# Fitting a nanobody to the helix and strands of PurS

How does a protein grip a surface that mixes charged side chains, nonpolar patches and exposed backbone? Polar groups give up water when they are buried, so they need new partners, and nonpolar groups need room to pack. A nanobody meets that problem here on PurS, a subunit of phosphoribosylformylglycinamidine synthase from an unclassified Synechococcus.

Target: MPRYQARVLVNLRSSVLDPAGEATRSAAFRLGVDGVSKLRIGKAVELELEAPDEDEARRRLELLSDRLLANPVIENWTLELQQA

Starting nanobody: EVQLLESGGGLVQPGGSLRLSCAASGRTFSFLPMAWFRQAPGKERELVSEITSGGKTKYADSVKGRFTISRDNSKNTLYLQMNSLKPEDTAVYYCNAKRSASGGYIDYWGQGTLVTVSS

A model of the two together, with the target as the first chain:
């Protein structure tokens, strides 16, 4: 059965406050890095799966992203998918 | 971000051939299903052909047997080989990439390349 590599990038929706991002921006300023106007932190979820074809792999990864990897209330995701 | 740039359009006689190219920017080309669309004057944009990231292809009935879609991930380039061209194939041809995302797909479009088939 074909094996696929995937990366799901999960970020807070732009309307949601990002306290970790704001804390990091403040720390960057104190470190002497000024000029950072926006800083937002997300996660990258990397995984492999077996599926009969790319269409089915994509369908399963979309389900996983919507139901488990991202909180649909506050987060968005995007998918990168290729056959291993 | 993905940027797409089509080339290879032009004027060709009926029965002739052209090869369209779509250069993609960025390292994500190989992860995305890609497609060619076309839009004739006064008509809606229609799907011509699509190809998965792994190379599986589909074609509109009107172009089957005449057009071949392919991709070269080492060059970040999508191709459309168009043979046995007909006046009905006259259109602006657009390269498309789709990325799966929350809420659906993100579509990326090129600016288009004109193909004119006439005597």
């Amino acid at each position: 059965m074909p094996r696929y590599q995937a990366r799901v990038l999960v970020n807070l929706r732009s309307s949601v406050l990002d306290p970790a991002g704001e804390a990091t921006r403040s720390a960057a300023f104190r470190l002497g890095v000024d000029g950072v106007s926006k800083l937002r932190i997300g996660k990258a979820v990397e995984l492999e799966l077996e599926a009969p074809d790319e269409d089915e792999a994509r369908r399963r990864l979309e389900l996983l992203s919507d139901r488990l990897l991202a909180n649909p209330v506050i987060e968005n995701w995007t998918l990168e998918l290729q056959q291993a | 971000e993905v940027q797409l740039l089509e080339s290879g359009g032009g004027l060709v006689q009926p029965g002739g051939s052209l090869r369209l190219s779509c250069a993609a920017s960025g390292r994500t080309f190989s992860f995305l299903p890609m497609a060619w669309f076309r839009q004739a004057p006064g008509k809606e944009r229609e799907l011509v052909s699509e190809i998965t990231s792994g190379g599986k292809t589909k074609y509109a009935d009107s172009v089957k047997g005449r057009f071949t879609i392919s991709r070269d991930n080492s060059k970040n380039t999508l191709y459309l080989q168009m043979n046995s061209l007909k006046p009905e194939d006259t259109a602006v041809y657009y390269c498309n990439a789709k990325r799966s995302a929350s809420g659906g797909y993100i579509d990326y479009w090129g600016q288009g390349t004109l193909v004119t088939v006439s005597s």

Every structure and effect described here comes from computation, and none from measurement. Numbering is sequential along each chain, with no antibody scheme. All substitutions are in the nanobody's binding loops, CDR1 to CDR3, and each design is made from and compared with the best so far, the incumbent.

## G54D and S102Y

What happens with an acid in CDR2 and an aromatic ring in CDR3?

Prediction: This design is expected to be a much weaker binder, and it has no reliable pose. In the incumbent, Gly54 hydrogen-bonds through its backbone to target Glu54, while Ser102 bonds to target Asn76 and pairs backbones with Trp77. Charge repulsion or crowding could be responsible.

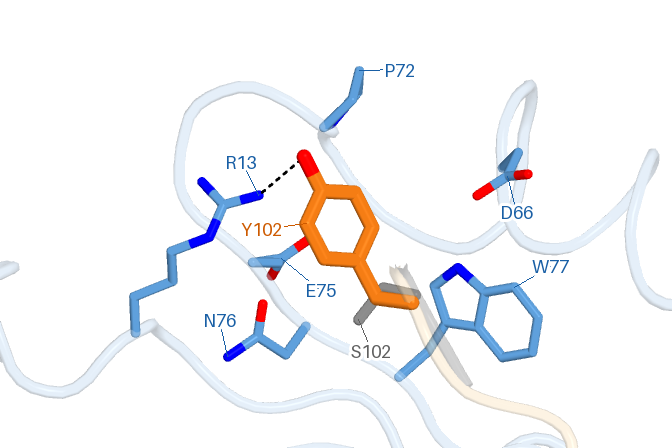
S102Y near target Asn76 and Trp77, with the old side chain gray, the new one orange and target residues blue. Dashes in these pictures mark polar contacts in a single prediction; the discussion ignores those that don't recur across predictions.

## T52N and G54S

How do an amide and a hydroxyl fare in CDR2?

Prediction: A stronger binder is expected, and both substitutions carry forward. Thr52 only grazes the target, whereas Asn52 packs against its helical Glu54. Ser54 keeps the backbone bond to that glutamate and adds packing and another hydrogen bond. Together they probably give the carboxylate a better polar cradle.

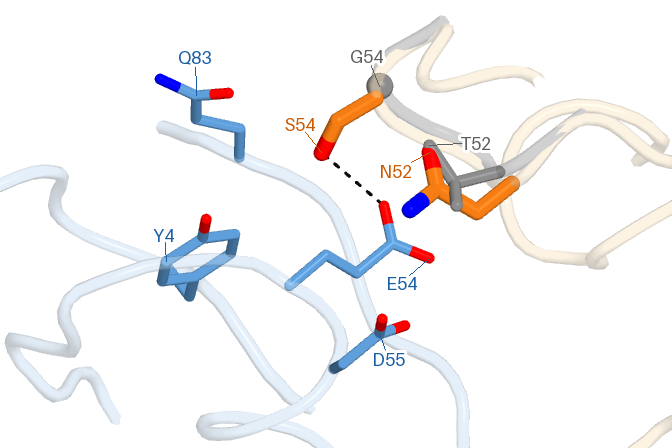
T52N and G54S beside target Glu54 and Asp55.

## K56M and S102G

What if CDR2 loses a charge and CDR3 a hydroxyl?

Prediction: Expect a much weaker binder, with no dependable placement. Methionine cannot reproduce Lys56's salt bridge to target Asp55, and glycine lacks the side chain that Ser102 offers target Asn76 and Trp77. Either loss may matter.

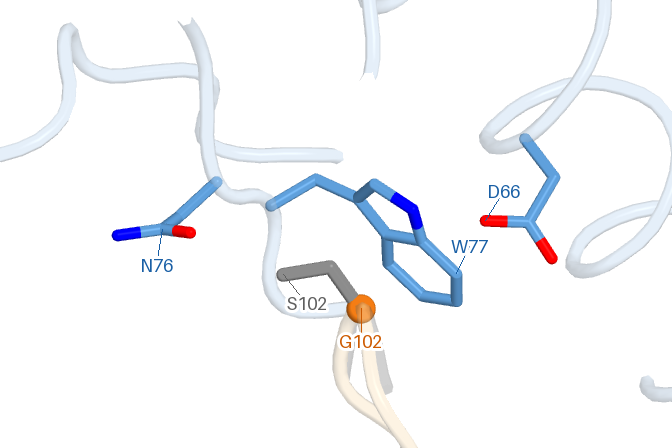
S102G near target Asn76 and Trp77.

## S53L and A101R

Do longer side chains suit CDR2 and CDR3?

Prediction: The result is expected to be a far weaker binder. Leu53 adds packing on target Glu54 and Leu81, but Arg101 only skims the strand where Ala101 rests on target Thr78. Asn52 gains a bond to target Glu54, while Ser54 loses one there and Ser100 loses its bond to target Arg58. The added bulk may unsettle neighboring contacts.

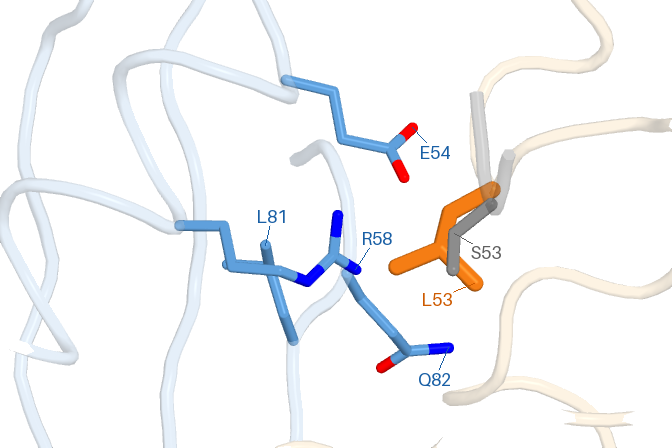
S53L near target Glu54 and Leu81.

## F31R and S102P

What follows from arginine in CDR1 and proline in CDR3?

Prediction: This is expected to be a much weaker binder, whose position is uncertain. The design removes the Phe31 ring that lies across target Glu80, Leu81 and Gln82. Proline also lacks the hydroxyl and backbone NH that Ser102 can use at the target strand, so neither substitution can be singled out.

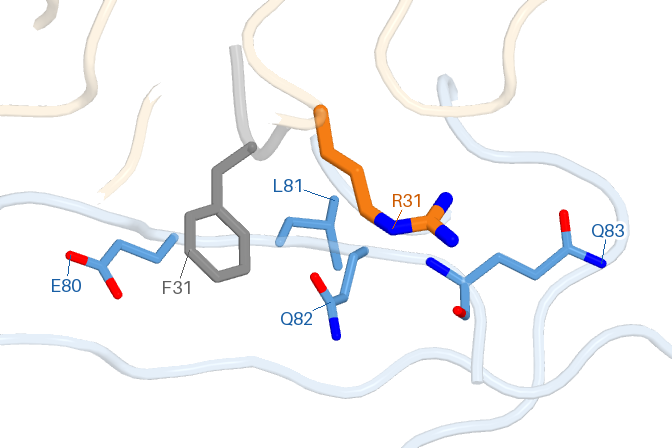
F31R by target Glu80, Leu81 and Gln82, overlaid on the earlier design's pose.

## N52Y

How does a ring compare with the amide in CDR2?

Prediction: Tyrosine is expected to make a weaker binder. Like Asn52, it packs on target Glu54. Elsewhere, Ser53 gains a bond to the backbone of target Leu81, and Arg99 loses a salt bridge to target Glu80. These shifts do not clearly explain the decline.

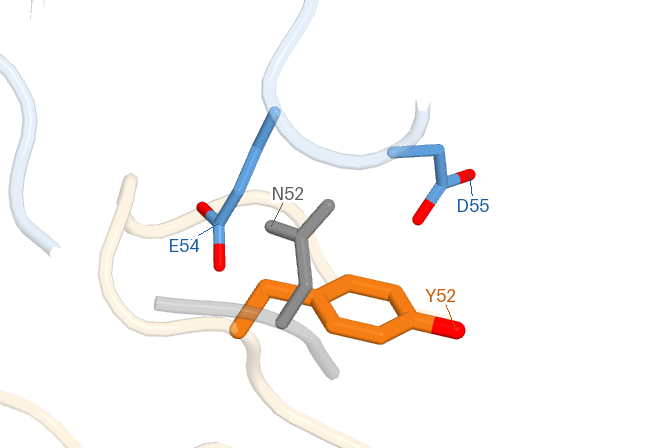
N52Y beside target Glu54 and Asp55.

## S53L and K56T

What do leucine and threonine do together in CDR2?

Prediction: The pair is expected to give a much weaker binder. Thr56 makes no lasting contact in place of the salt bridge to target Asp55, and the Arg99 bridge also goes. Leu53 again packs on target Glu54 and Leu81, and Ser54 again loses its side-chain hold on that glutamate, suggesting that leucine disturbs its neighbor.

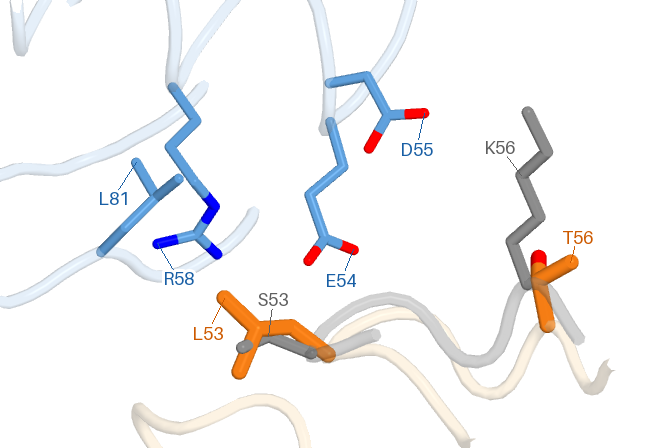
S53L and K56T near target Glu54, Asp55 and Leu81.

## R27H and S54D

What about histidine in CDR1 with aspartate in CDR2?

Prediction: A weaker binder is expected. Position 27 makes no steady contact with either residue, but Asp54 replaces a hydrogen bond with a like charge beside target Glu54, the likelier cause. Nanobody Lys58 gains a salt bridge to target Asp55, while the Arg99 bridge and Ala101's packing disappear.

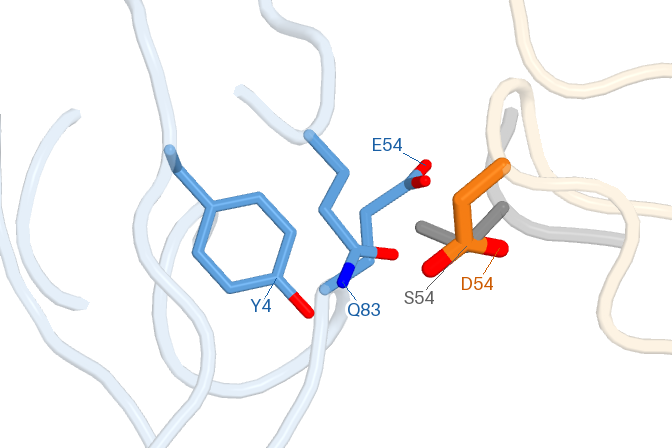
S54D near target Tyr4, Glu54 and Gln83.

## P33N and S54T

How do asparagine in CDR1 and threonine in CDR2 perform?

Prediction: This design is expected to be a far weaker binder and finds no trustworthy pose. Pro33, which packs on target Arg58, becomes polar, and the serine facing target Glu54 gains a methyl branch. Either could spoil a close fit.

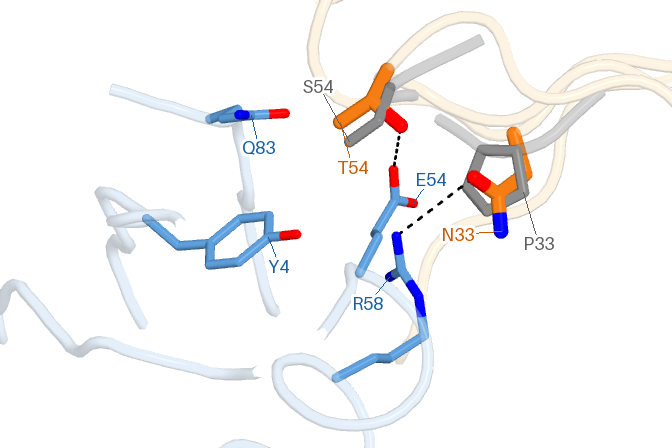
P33N and S54T near target Arg58 and Glu54.

## S30I

Does a nonpolar side chain at this CDR1 position make a difference?

Prediction: The design is expected to be a comparable binder, so the incumbent stays. Serine and isoleucine both just brush target Leu81 and Gln82, probably too lightly for their chemistry to matter much.

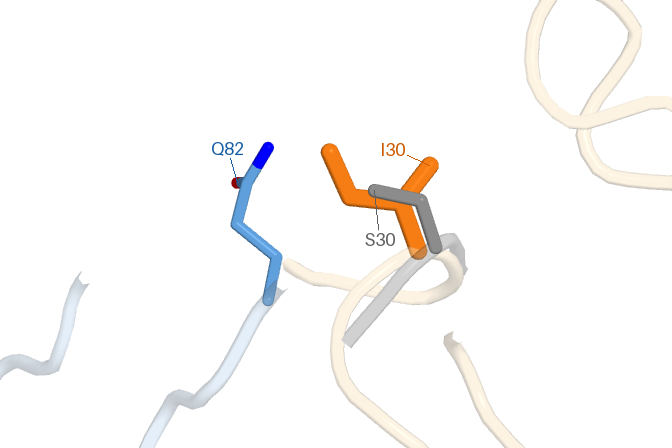
S30I near target Gln82.

## S100H and S102Y

What if two CDR3 serines become aromatic?

Prediction: A much weaker binder is expected, without a reliable pose. Ser100 bridges the target's helix and strand, hydrogen-bonding to Arg58 and Glu62 and pairing backbones with Leu79. Rings may not fit there or in Ser102's place by target Trp77.

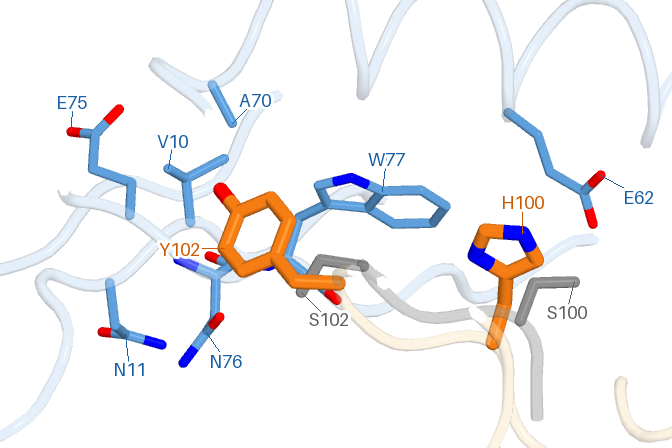
S100H and S102Y near target Glu62, Asn76 and Trp77, overlaid on the earlier design's pose.

## P33I and K56R

What comes of isoleucine in CDR1 and arginine in CDR2?

Prediction: This design is expected to be a stronger binder and becomes the incumbent. Ile33 preserves the packing on target Arg58, Arg56 preserves the salt bridge to target Asp55, and Asn52 gains a hydrogen bond to that aspartate. The fit along the helix may improve, though the credit cannot be divided.

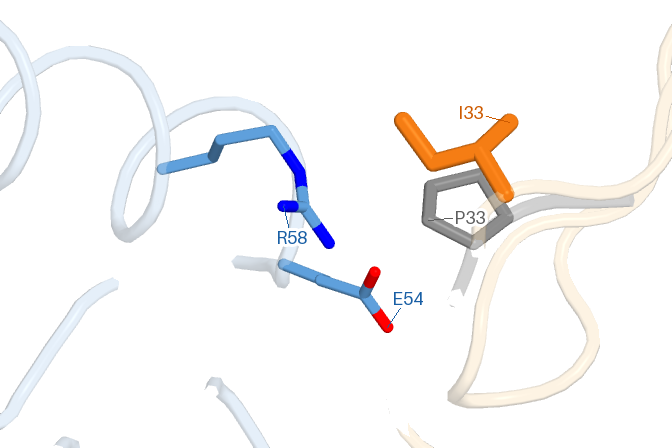
P33I near target Glu54 and Arg58.

## R99Q

What happens when a CDR3 charge becomes a neutral amide?

Prediction: Glutamine is expected to give a stronger binder, and it is kept. Arg99's salt bridge to target Glu80 gives way to a hydrogen bond from Gln99 to the backbone of target Leu79. Exposed salt bridges compete with water and restrain long side chains, so the backbone bond may be worth more.

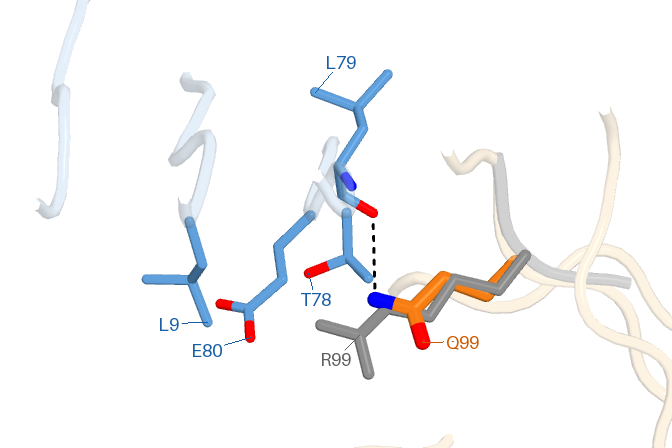
R99Q near target Thr78, Leu79 and Glu80.

## I33Y and S102I

How do tyrosine in CDR1 and isoleucine in CDR3 compare with the incumbent's residues?

Prediction: They are expected to make a much weaker binder. Tyr33 loses the packing on target Arg58. Ile102 keeps the backbone pairing with target Trp77 and reaches Pro72, but forfeits serine's side-chain hydrogen bonds. The extra nonpolar contact apparently cannot repay these losses.

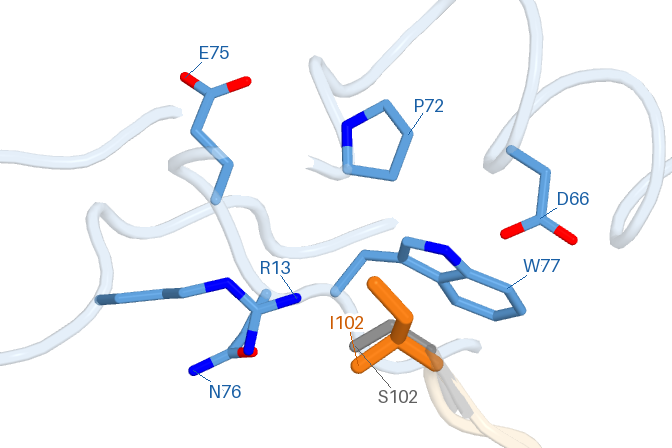
S102I near target Pro72, Asn76 and Trp77.

## S54L and S102W

What if serines in CDR2 and CDR3 both become large and hydrophobic?

Prediction: Expect a far weaker binder, with no convincing placement. The hydroxyls serving target Glu54 and Asn76 both vanish, and the added bulk may obstruct the close approach that backbone bonds require.

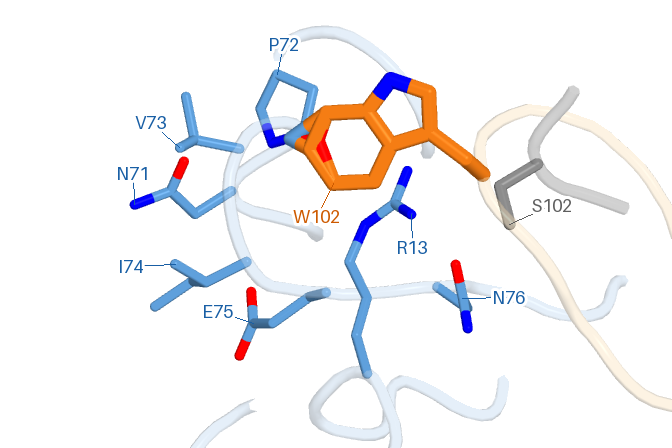
S102W near target Pro72, Glu75 and Asn76.

## A101L

How does leucine fare in the middle of CDR3?

Prediction: This single substitution is expected to make a much weaker binder. Alanine and leucine both pack on target Thr78, so the contacts offer no explanation. One possibility, consistent with the earlier arginine design, is that a larger side chain strains the loop.

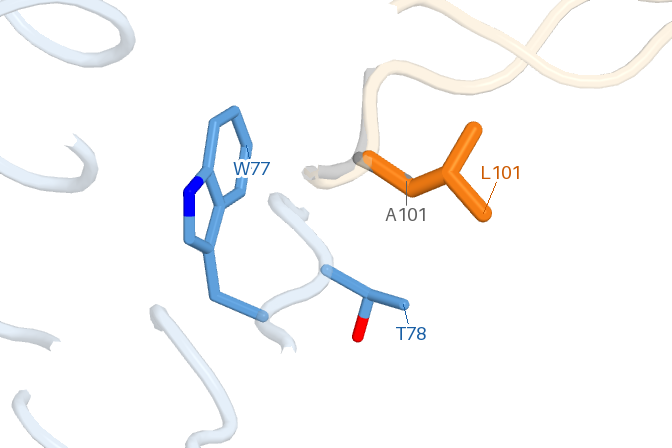
A101L beside target Trp77 and Thr78.

## S100P

What does a rigid proline do at this CDR3 position?

Prediction: A much weaker binder is expected. Pro100 keeps a backbone bond to target Leu79 and packs on Leu79 and Arg58, but Ser100's hydrogen bonds to target Arg58 and Glu62 are gone. The hydroxyl probably matters, although proline also constrains the backbone.

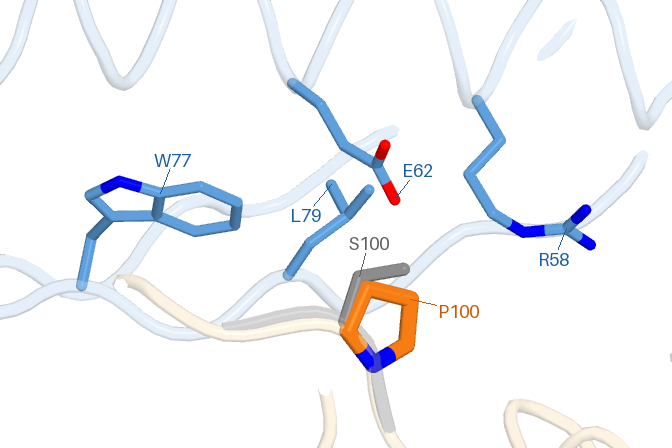
S100P among target Arg58, Glu62, Trp77 and Leu79.

## What PurS asks of a binder

The best design combines P33I, T52N, G54S, K56R and R99Q. It is expected to be a much stronger binder than the starting nanobody, and its interface is modelled with confidence.

Final nanobody: EVQLLESGGGLVQPGGSLRLSCAASGRTFSFLIMAWFRQAPGKERELVSEINSSGRTKYADSVKGRFTISRDNSKNTLYLQMNSLKPEDTAVYYCNAKQSASGGYIDYWGQGTLVTVSS

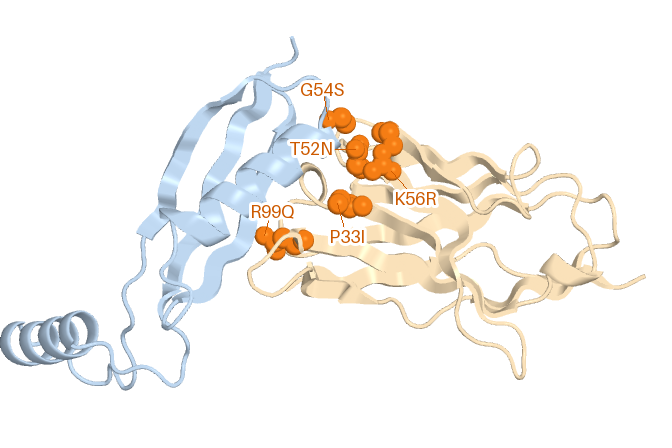
The final complex, with the target pale blue, the nanobody pale orange and the side chains that differ from the start as orange spheres.

Along the target strand from Asn76 to Leu79, the predictions favor backbone pairing and compact side chains: nanobody Ser100, Ala101 and Ser102, with neutral Gln99 bonding to the target backbone. Ser100 also ties in target Arg58 and Glu62. Every design that replaces Ser102 is predicted to bind much more weakly, though each carries a second substitution.

At the helix, they favor small, neutral hydrogen-bonding residues at nanobody positions 52 to 54 around target Glu54, and a positive charge at 56 facing target Asp55. Nanobody Ile33 supplies aliphatic packing on target Arg58, and Phe31 rests on target Glu80, while position 30 appears tolerant.

The predictions argue against an acid facing target Glu54, bulk at nanobody positions 52 to 54 or 101, and giving up the hydroxyls at 100 and 102.